Side-chain swaps in a nanobody against FliJ

The target was the flagellar protein FliJ from Methylococcaceae: MKKSDRIKTLVELKAEQEKNALKGLGIYQRKLTELENQVESLKSYRNEYQESFNQLGRDGIKISQVLEFKSFIDKLDQAIEGQEHAMCLCKEELMQKRKMWESIHHKTNGLQKVLDSTIAVETQLKSRKEQSEMDERASRLGRNSKDGI

The starting nanobody, numbered sequentially rather than by an antibody scheme, was: QVQLQESGGGLVQAGGSLRLSCATSTHDDLTVRMAWFRQAPGKEREFVAVLRLPLGKTDYANSVKNRFTISRDNAKNTVYLQMNSLKPEDTAVYYCAAKDVLYINSPNLDSYNWGQGTQVTVSS

In silico complex, binder last:
């Protein structure tokens, strides 16, 4: 088994690890995008609800309407805080997944360079061996020809 | 997560009236849309009416405007669809749907929590 065959196996193993890490990174990126959209929805709705309440207040309002508003805003603020925390945790996991992928990527690239160099050396040695064998065969043919003389 | 149970469907003659009811759970305080959709055989589910909570604004599909009224009884945690001047074209399974504020900007029907549906049949 050639040295390059063994190195190629390691490169293929690392490339598979890199592919799996990239898939994991993609999952967390999609999760982060969903969480970001949810936070934006909550904040946008909170702003619209606050503005609608402010306009109602200009026309005079009942105490019960104020209490309902405060209760719902408190629930919205709790939901926003919870989702922002989940988003923060997702960002931390995404950073860790990205660092893992980058490490594997660099190692794979390094092994690929070693593989390419090893193949080049092996190809050159094979060419030298094949030339030597052709030279030896030509020399034997020349000796046989001379002996026939 | 809100749970929904429709009732009030049935068979009615054209020009008649029905009132659909949708019982809602009291445990989901962040529901901001309560809606009715309908689905006729072989057709896609279509919007009928929406009640925007907590302020109570309503909107209707053009095909049912001035004939259908969506309303809510907060004391009973029930949303209603009053259907007047019914036509054979109104024949469908009617679904109650609720949307949480987290998904208010999503256009996807999967963002709604759906009831099981109730059949309304309007005969000629």
């Amino acid at each position: 088994m050639k040295k390059s065959d063994r190195i190629k196996t390691l490169v293929e193993l690392k490339a598979e690890q890199e592919k799996n890490a990239l898939k994991g990174l993609g999952i967390y990126q999609r999760k982060l995008t969903e969480l970001e959209n949810q936070v934006e929805s909550l904040k946008s709705y909170r702003n619209e609800y606050q503005e609608s309440f402010n306009q109602l207040g200009r026309d005079g309002i009942k105490i019960s309407q104020v209490l309902e508003f405060k209760s719902f805003i408190d629930k919205l603020d709790q939901a926003i805080e919870g989702q922002e925390h989940a988003m923060c945790l997702c960002k931390e996991e995404l950073m860790q997944k990205r660092k893992m992928w980058e490490s594997i990527h660099h190692k794979t690239n390094g092994l690929q360079k070693v593989l390419d160099s090893t193949i080049a050396v092996e190809t050159q040695l094979k060419s030298r061996k094949e030339q030597s064998e052709m030279d030896e065969r030509a020399s034997r043919l020349g000796r046989n020809s001379k002996d026939g003389i | 997560q809100v749970q929904l149970q429709e009732s009030g469907g049935g068979l009615v003659q054209a020009g008649g009236s029905l009132r659909l009811s949708c019982a809602t759970s009291t445990h989901d305080d962040l529901t901001v849309r309560m809606a009715w959709f309908r689905q006729a055989p072989g057709k896609e589910r279509e919007f009928v009416a929406v009640l925007r909570l907590p302020l109570g604004k309503t909107d209707y599909a053009n095909s049912v405007k001035n004939r259908f009224t969506i309303s809510r009884d907060n004391a009973k945690n029930t949303v209603y669809l009053q259907m007047n001047s019914l036509k054979p074209e109104d024949t469908a399974v009617y679904y109650c749907a609720a949307k949480d504020v987290l998904y208010i900007n999503s256009p996807n029907l999967d963002s709604y929590n759906w009831g099981q549906g109730t059949q309304v049949t309007v005969s000629s």

All structures and changes in binding described here were computed, not measured.

The first step was L55I, in the nanobody's CDR2, where the leucine rested against target Y49. Predicted binding stayed about the same, so the starting design remained the parent, the best design so far and the basis for the next swap. Isoleucine kept Y49 and also reached target S52, to no evident benefit.

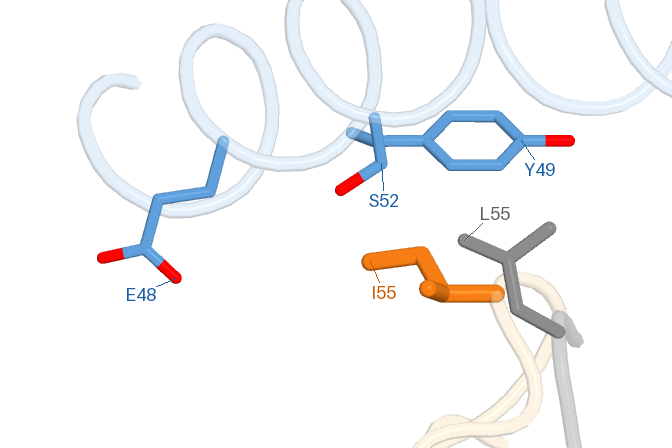
L55I beside target E48, Y49 and S52, with the old side chain gray, the new one orange and target residues blue. Throughout, dashed lines are the polar contacts of just the one model drawn; the text counts only contacts that most of the models share.

Next, L53R and L55F were made together. Binder L53 had a backbone hydrogen bond to target Y45, and L55 lay on target Y49. The pair made little difference to predicted binding and was dropped. Arginine kept the backbone bond and met target F72, which binder P54 lost, while phenylalanine moved to target S52, F53 and L56. The gains and losses may have cancelled.

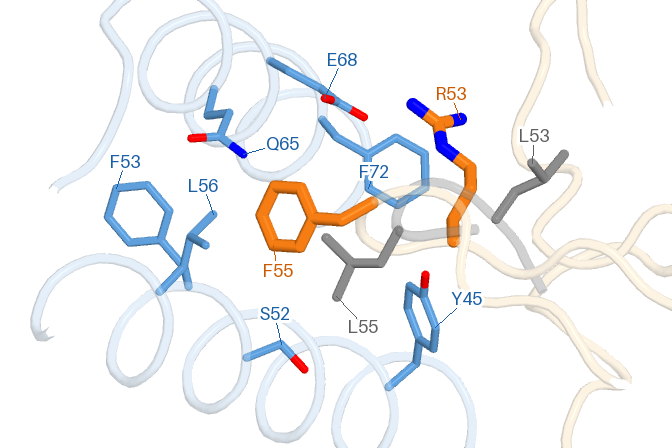
L53R and L55F, with target Y45, S52, F53, L56 and F72.

In CDR1, D29A was paired with L30I. The aspartate formed a salt bridge with target K75, and the leucine touched target F72 and K75. Predicted binding was essentially unchanged, and the parent stayed. Alanine made no lasting contact, while isoleucine kept both of leucine's partners and added target L76. Either the salt bridge was worth little or the extra packing offset its loss.

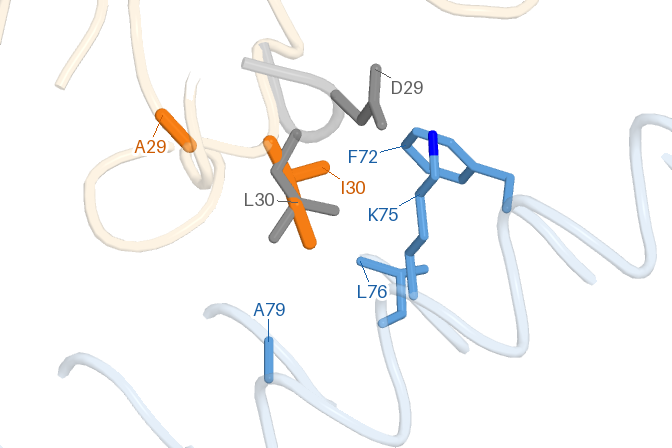
D29A and L30I, with target F72, K75, L76 and A79.

I104T changed a CDR3 residue that only grazed target S41 and Y45. It left predicted binding about level and was not kept. Threonine settled against Y45, and target S41 exchanged a hydrogen bond with binder N105 for one with the backbone of binder L102, apparently an even trade.

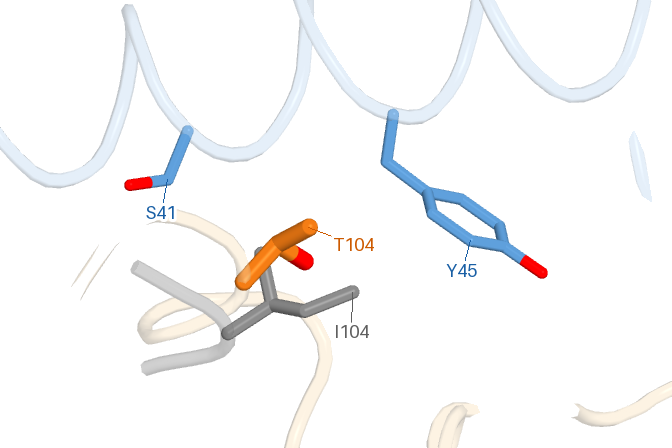
I104T, with target S41 and Y45.

L30G removed the side chain that lay against target F72 and K75. Predicted binding became much weaker, and the swap was rejected. The nanobody could no longer be placed reliably, so there were no new contacts to read. Glycine probably cost hydrophobic packing and may also have loosened CDR1.

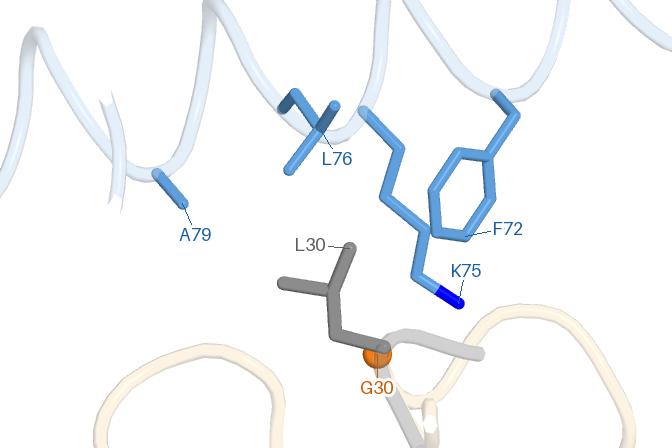
L30G, with target F72, K75, L76 and A79.

D29S replaced, on its own, the aspartate that paired with target K75. There was no appreciable change in predicted binding, and the parent stood. Serine found no steady partner, which suggested that the salt bridge was dispensable, as solvent-exposed charge pairs often are.

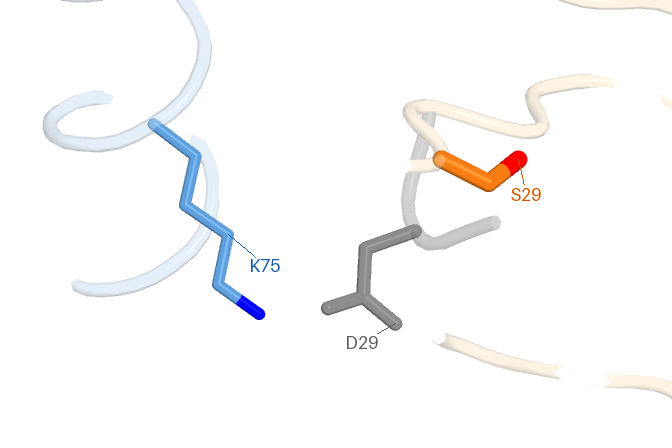
D29S, with target K75.

V101A shortened a CDR3 side chain that sat against target L42, Y45 and L76. Predicted binding was much stronger, and this design became the parent. Alanine touched only Y45, but contacts appeared elsewhere: binder R33 formed a salt bridge with target E48, and binder L55 reached target S52. The backbone of binder L102 also took over from N105 in hydrogen bonding to target S41. Valine had probably been a little too bulky, and trimming it may have let all three loops seat better on the helices.

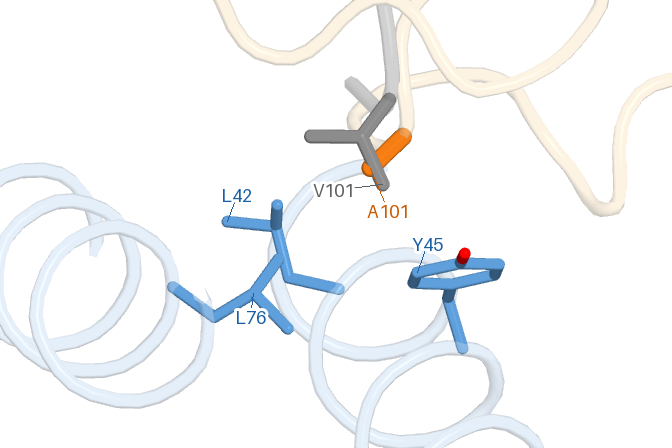
V101A, with target L42, Y45 and L76.

On that parent, R33S replaced the CDR1 arginine that bridged to target E48. The result was far weaker predicted binding, and the arginine was retained. No dependable model of the complex emerged. Serine has neither the reach nor the charge to pair with E48, though the arginine may also have supported the shape of the loops.

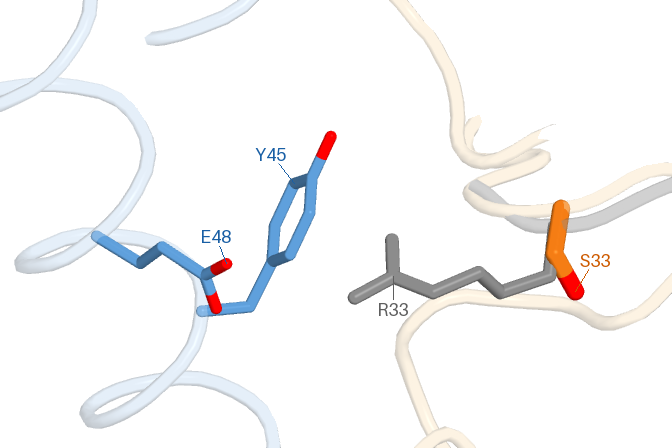
R33S, with target Y45 and E48.

V32Y put an aromatic ring where the binder's valine touched target Y45 and F72. Predicted binding weakened sharply, so the swap was discarded. With the docking uncertain, the cause could only be inferred, but tyrosine was likely too large for the space beside those two target rings.

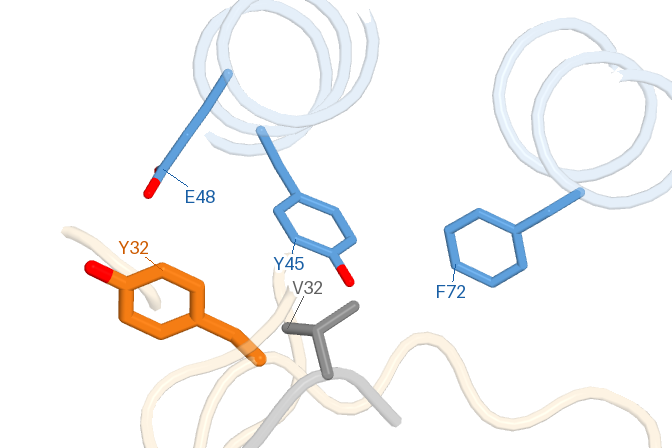
V32Y, with target Y45, E48 and F72.

L102F altered the CDR3 leucine that contacted target Q38, L42 and Q83 and bonded through its backbone to target S41. This gave stronger predicted binding and was carried forward with V101A. Phenylalanine held the same partners, and binder L30 gained target L76. The broad ring plausibly covered L42 and the neighbouring glutamines more fully.

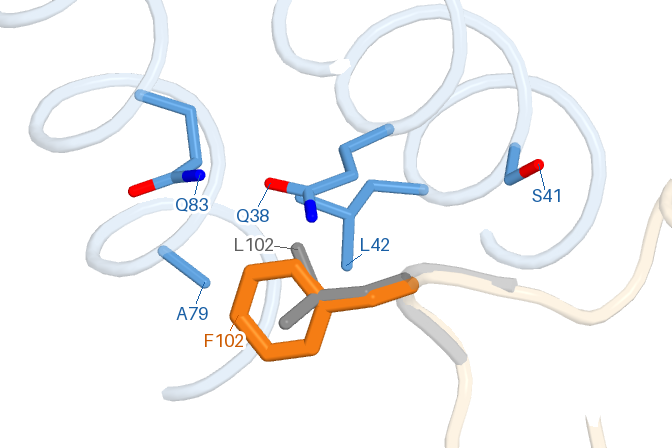
L102F, with target Q38, S41, L42, A79 and Q83.

The next step, V32A, returned to the valine lying against target Y45 and F72. Predicted binding hardly moved, and valine stayed. Alanine kept only Y45, binder L30 lost target F72 and K75, and binder I104 lost target S41, while binder N105 gained a hydrogen bond to the backbone of target E40. The contacts did not explain why these losses cost so little.

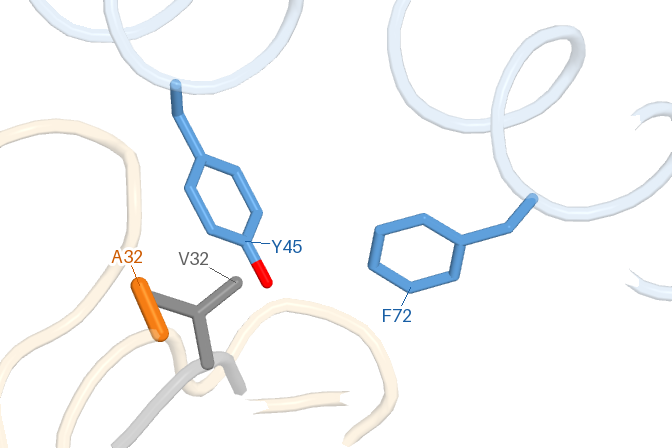
V32A, with target Y45 and F72.

N105Y replaced a CDR3 asparagine that, in this parent, touched target S41, bonded to it through the backbone and hydrogen bonded to target S44. Binding was predicted to be weaker, and the swap was set aside. Tyrosine nevertheless spread across target S41, S44, Y45 and E48, with hydrogen bonds to E48 and the Y45 backbone. Binder A101 lost its contact with Y45, so the ring may have made room for itself by displacing the rest of the loop.

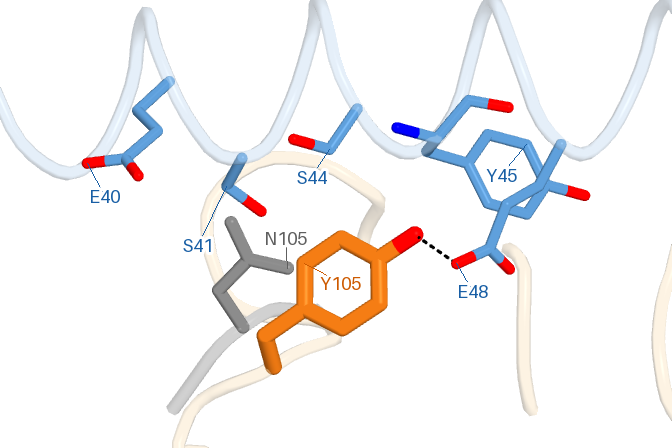
N105Y, with target E40, S41, S44, Y45 and E48.

P54N and I104V came in one step. The CDR2 proline lay on target Y49 and F72, and the CDR3 isoleucine on target S41 and Y45. Together they strengthened predicted binding, and both entered the parent. Asparagine kept Y49, gave up F72 and hydrogen bonded to Y45, while valine retained isoleucine's partners. Binder L55 shifted from target S52 to E48. The new hydrogen bond was a plausible cause, but neither swap was tried alone, so the credit belonged to the pair.

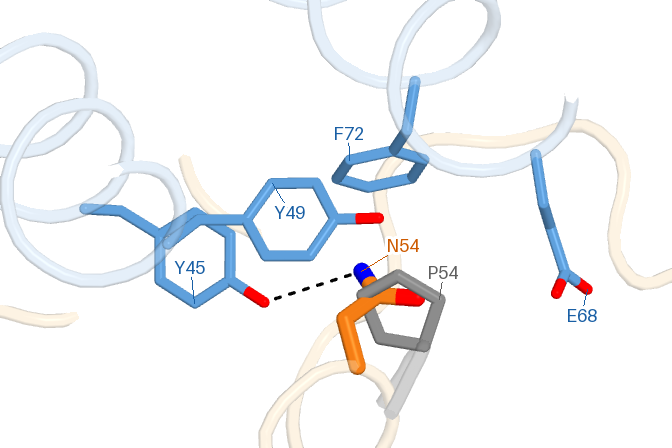
P54N, with target Y45, Y49, E68 and F72.

L30Y was then combined with V104H. The leucine contacted target F72 and K75, and the valine target S41 and Y45. Predicted binding came out much like the parent's, and neither was adopted. Tyrosine left F72 for target A79, stayed on K75 and bonded to its backbone. Histidine added target S44 and E48, hydrogen bonding to the latter. Elsewhere, binder N105 gained hydrogen bonds to target S44 and the E40 backbone, binder L55 moved back from E48 to S52, and binder Y103 lost its packing against target Q38. The new polar bonds may only have repaid the cost of shedding water.

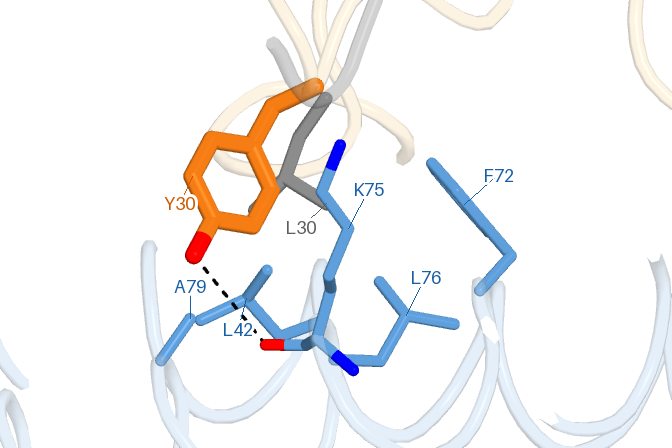
L30Y, with target F72, K75, L76 and A79.

H27N changed a CDR1 histidine that had no persistent contact with FliJ. Predicted binding was about the same, and the parent was kept. Asparagine found no partner either, presumably because this position lay outside the interface.

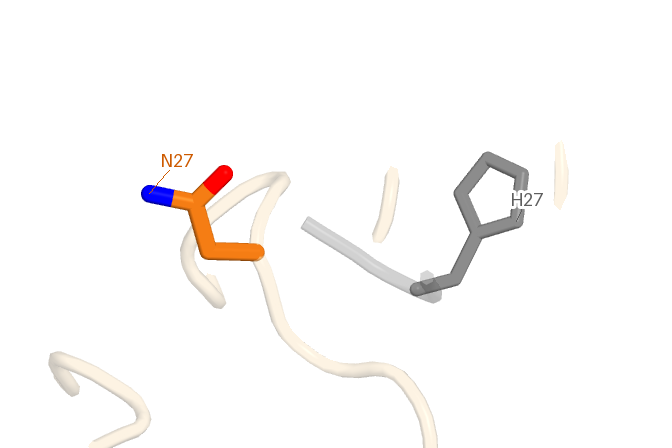
H27N, with the old binder laid onto the new pose and no target residue near enough to draw.

A101Q lengthened the CDR3 residue that rested on target Y45. Much weaker binding was predicted, and alanine stayed. The complex had no trustworthy arrangement to inspect. Since alanine had also outdone valine, limited room was the simplest reading, with burial of a polar amide a possible further cost.

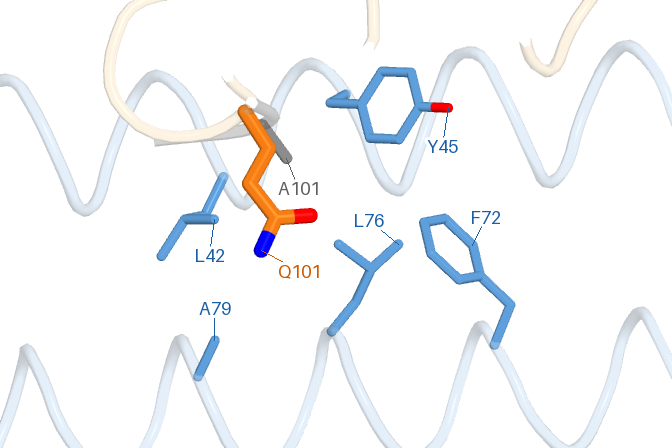
A101Q, with target L42, Y45, F72, L76 and A79.

The best design overall carried P54N, V101A, L102F and I104V. Its interface was modelled with confidence, and its predicted binding was much stronger than that of the starting nanobody.

Its sequence was: QVQLQESGGGLVQAGGSLRLSCATSTHDDLTVRMAWFRQAPGKEREFVAVLRLNLGKTDYANSVKNRFTISRDNAKNTVYLQMNSLKPEDTAVYYCAAKDAFYVNSPNLDSYNWGQGTQVTVSS

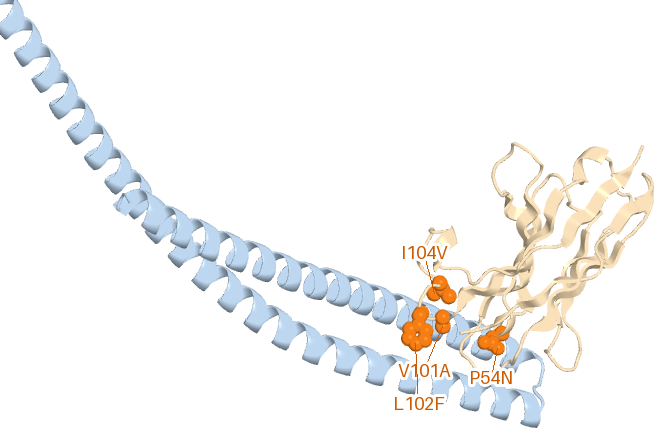
The whole final complex, with the target pale blue, the binder pale orange and side chains that differ from the start as orange spheres.

The predictions favored a binder that fitted closely around target Y45, on a helical face extending from Q38, L42 and Q83 to Y49, F72 and K75. In the binder's CDR3, that meant a very small side chain at 101 and an aromatic one at 102, with the backbone at 102 and 105 bonded to target S41 and Y103 bonded to target Q38. Asparagine at binder 54 and valine at 104 were favored as a pair. In CDR1, position 30 called for a sizeable side chain with a hydrophobic surface, and position 32 for a small one such as valine or alanine. Binder R33 was worth keeping, although its salt bridge was not among the final contacts. Framework K76 paired with target E68 in the final model, but its contribution was untested.

Binder positions 27, 29 and 55 tolerated the swaps tried. The changes to avoid, by these predictions, were glycine at 30, serine at 33, tyrosine at 32 or 105, and valine or glutamine at 101. Extra contacts alone were a poor guide, since the largest gain in predicted binding came from making one central side chain smaller.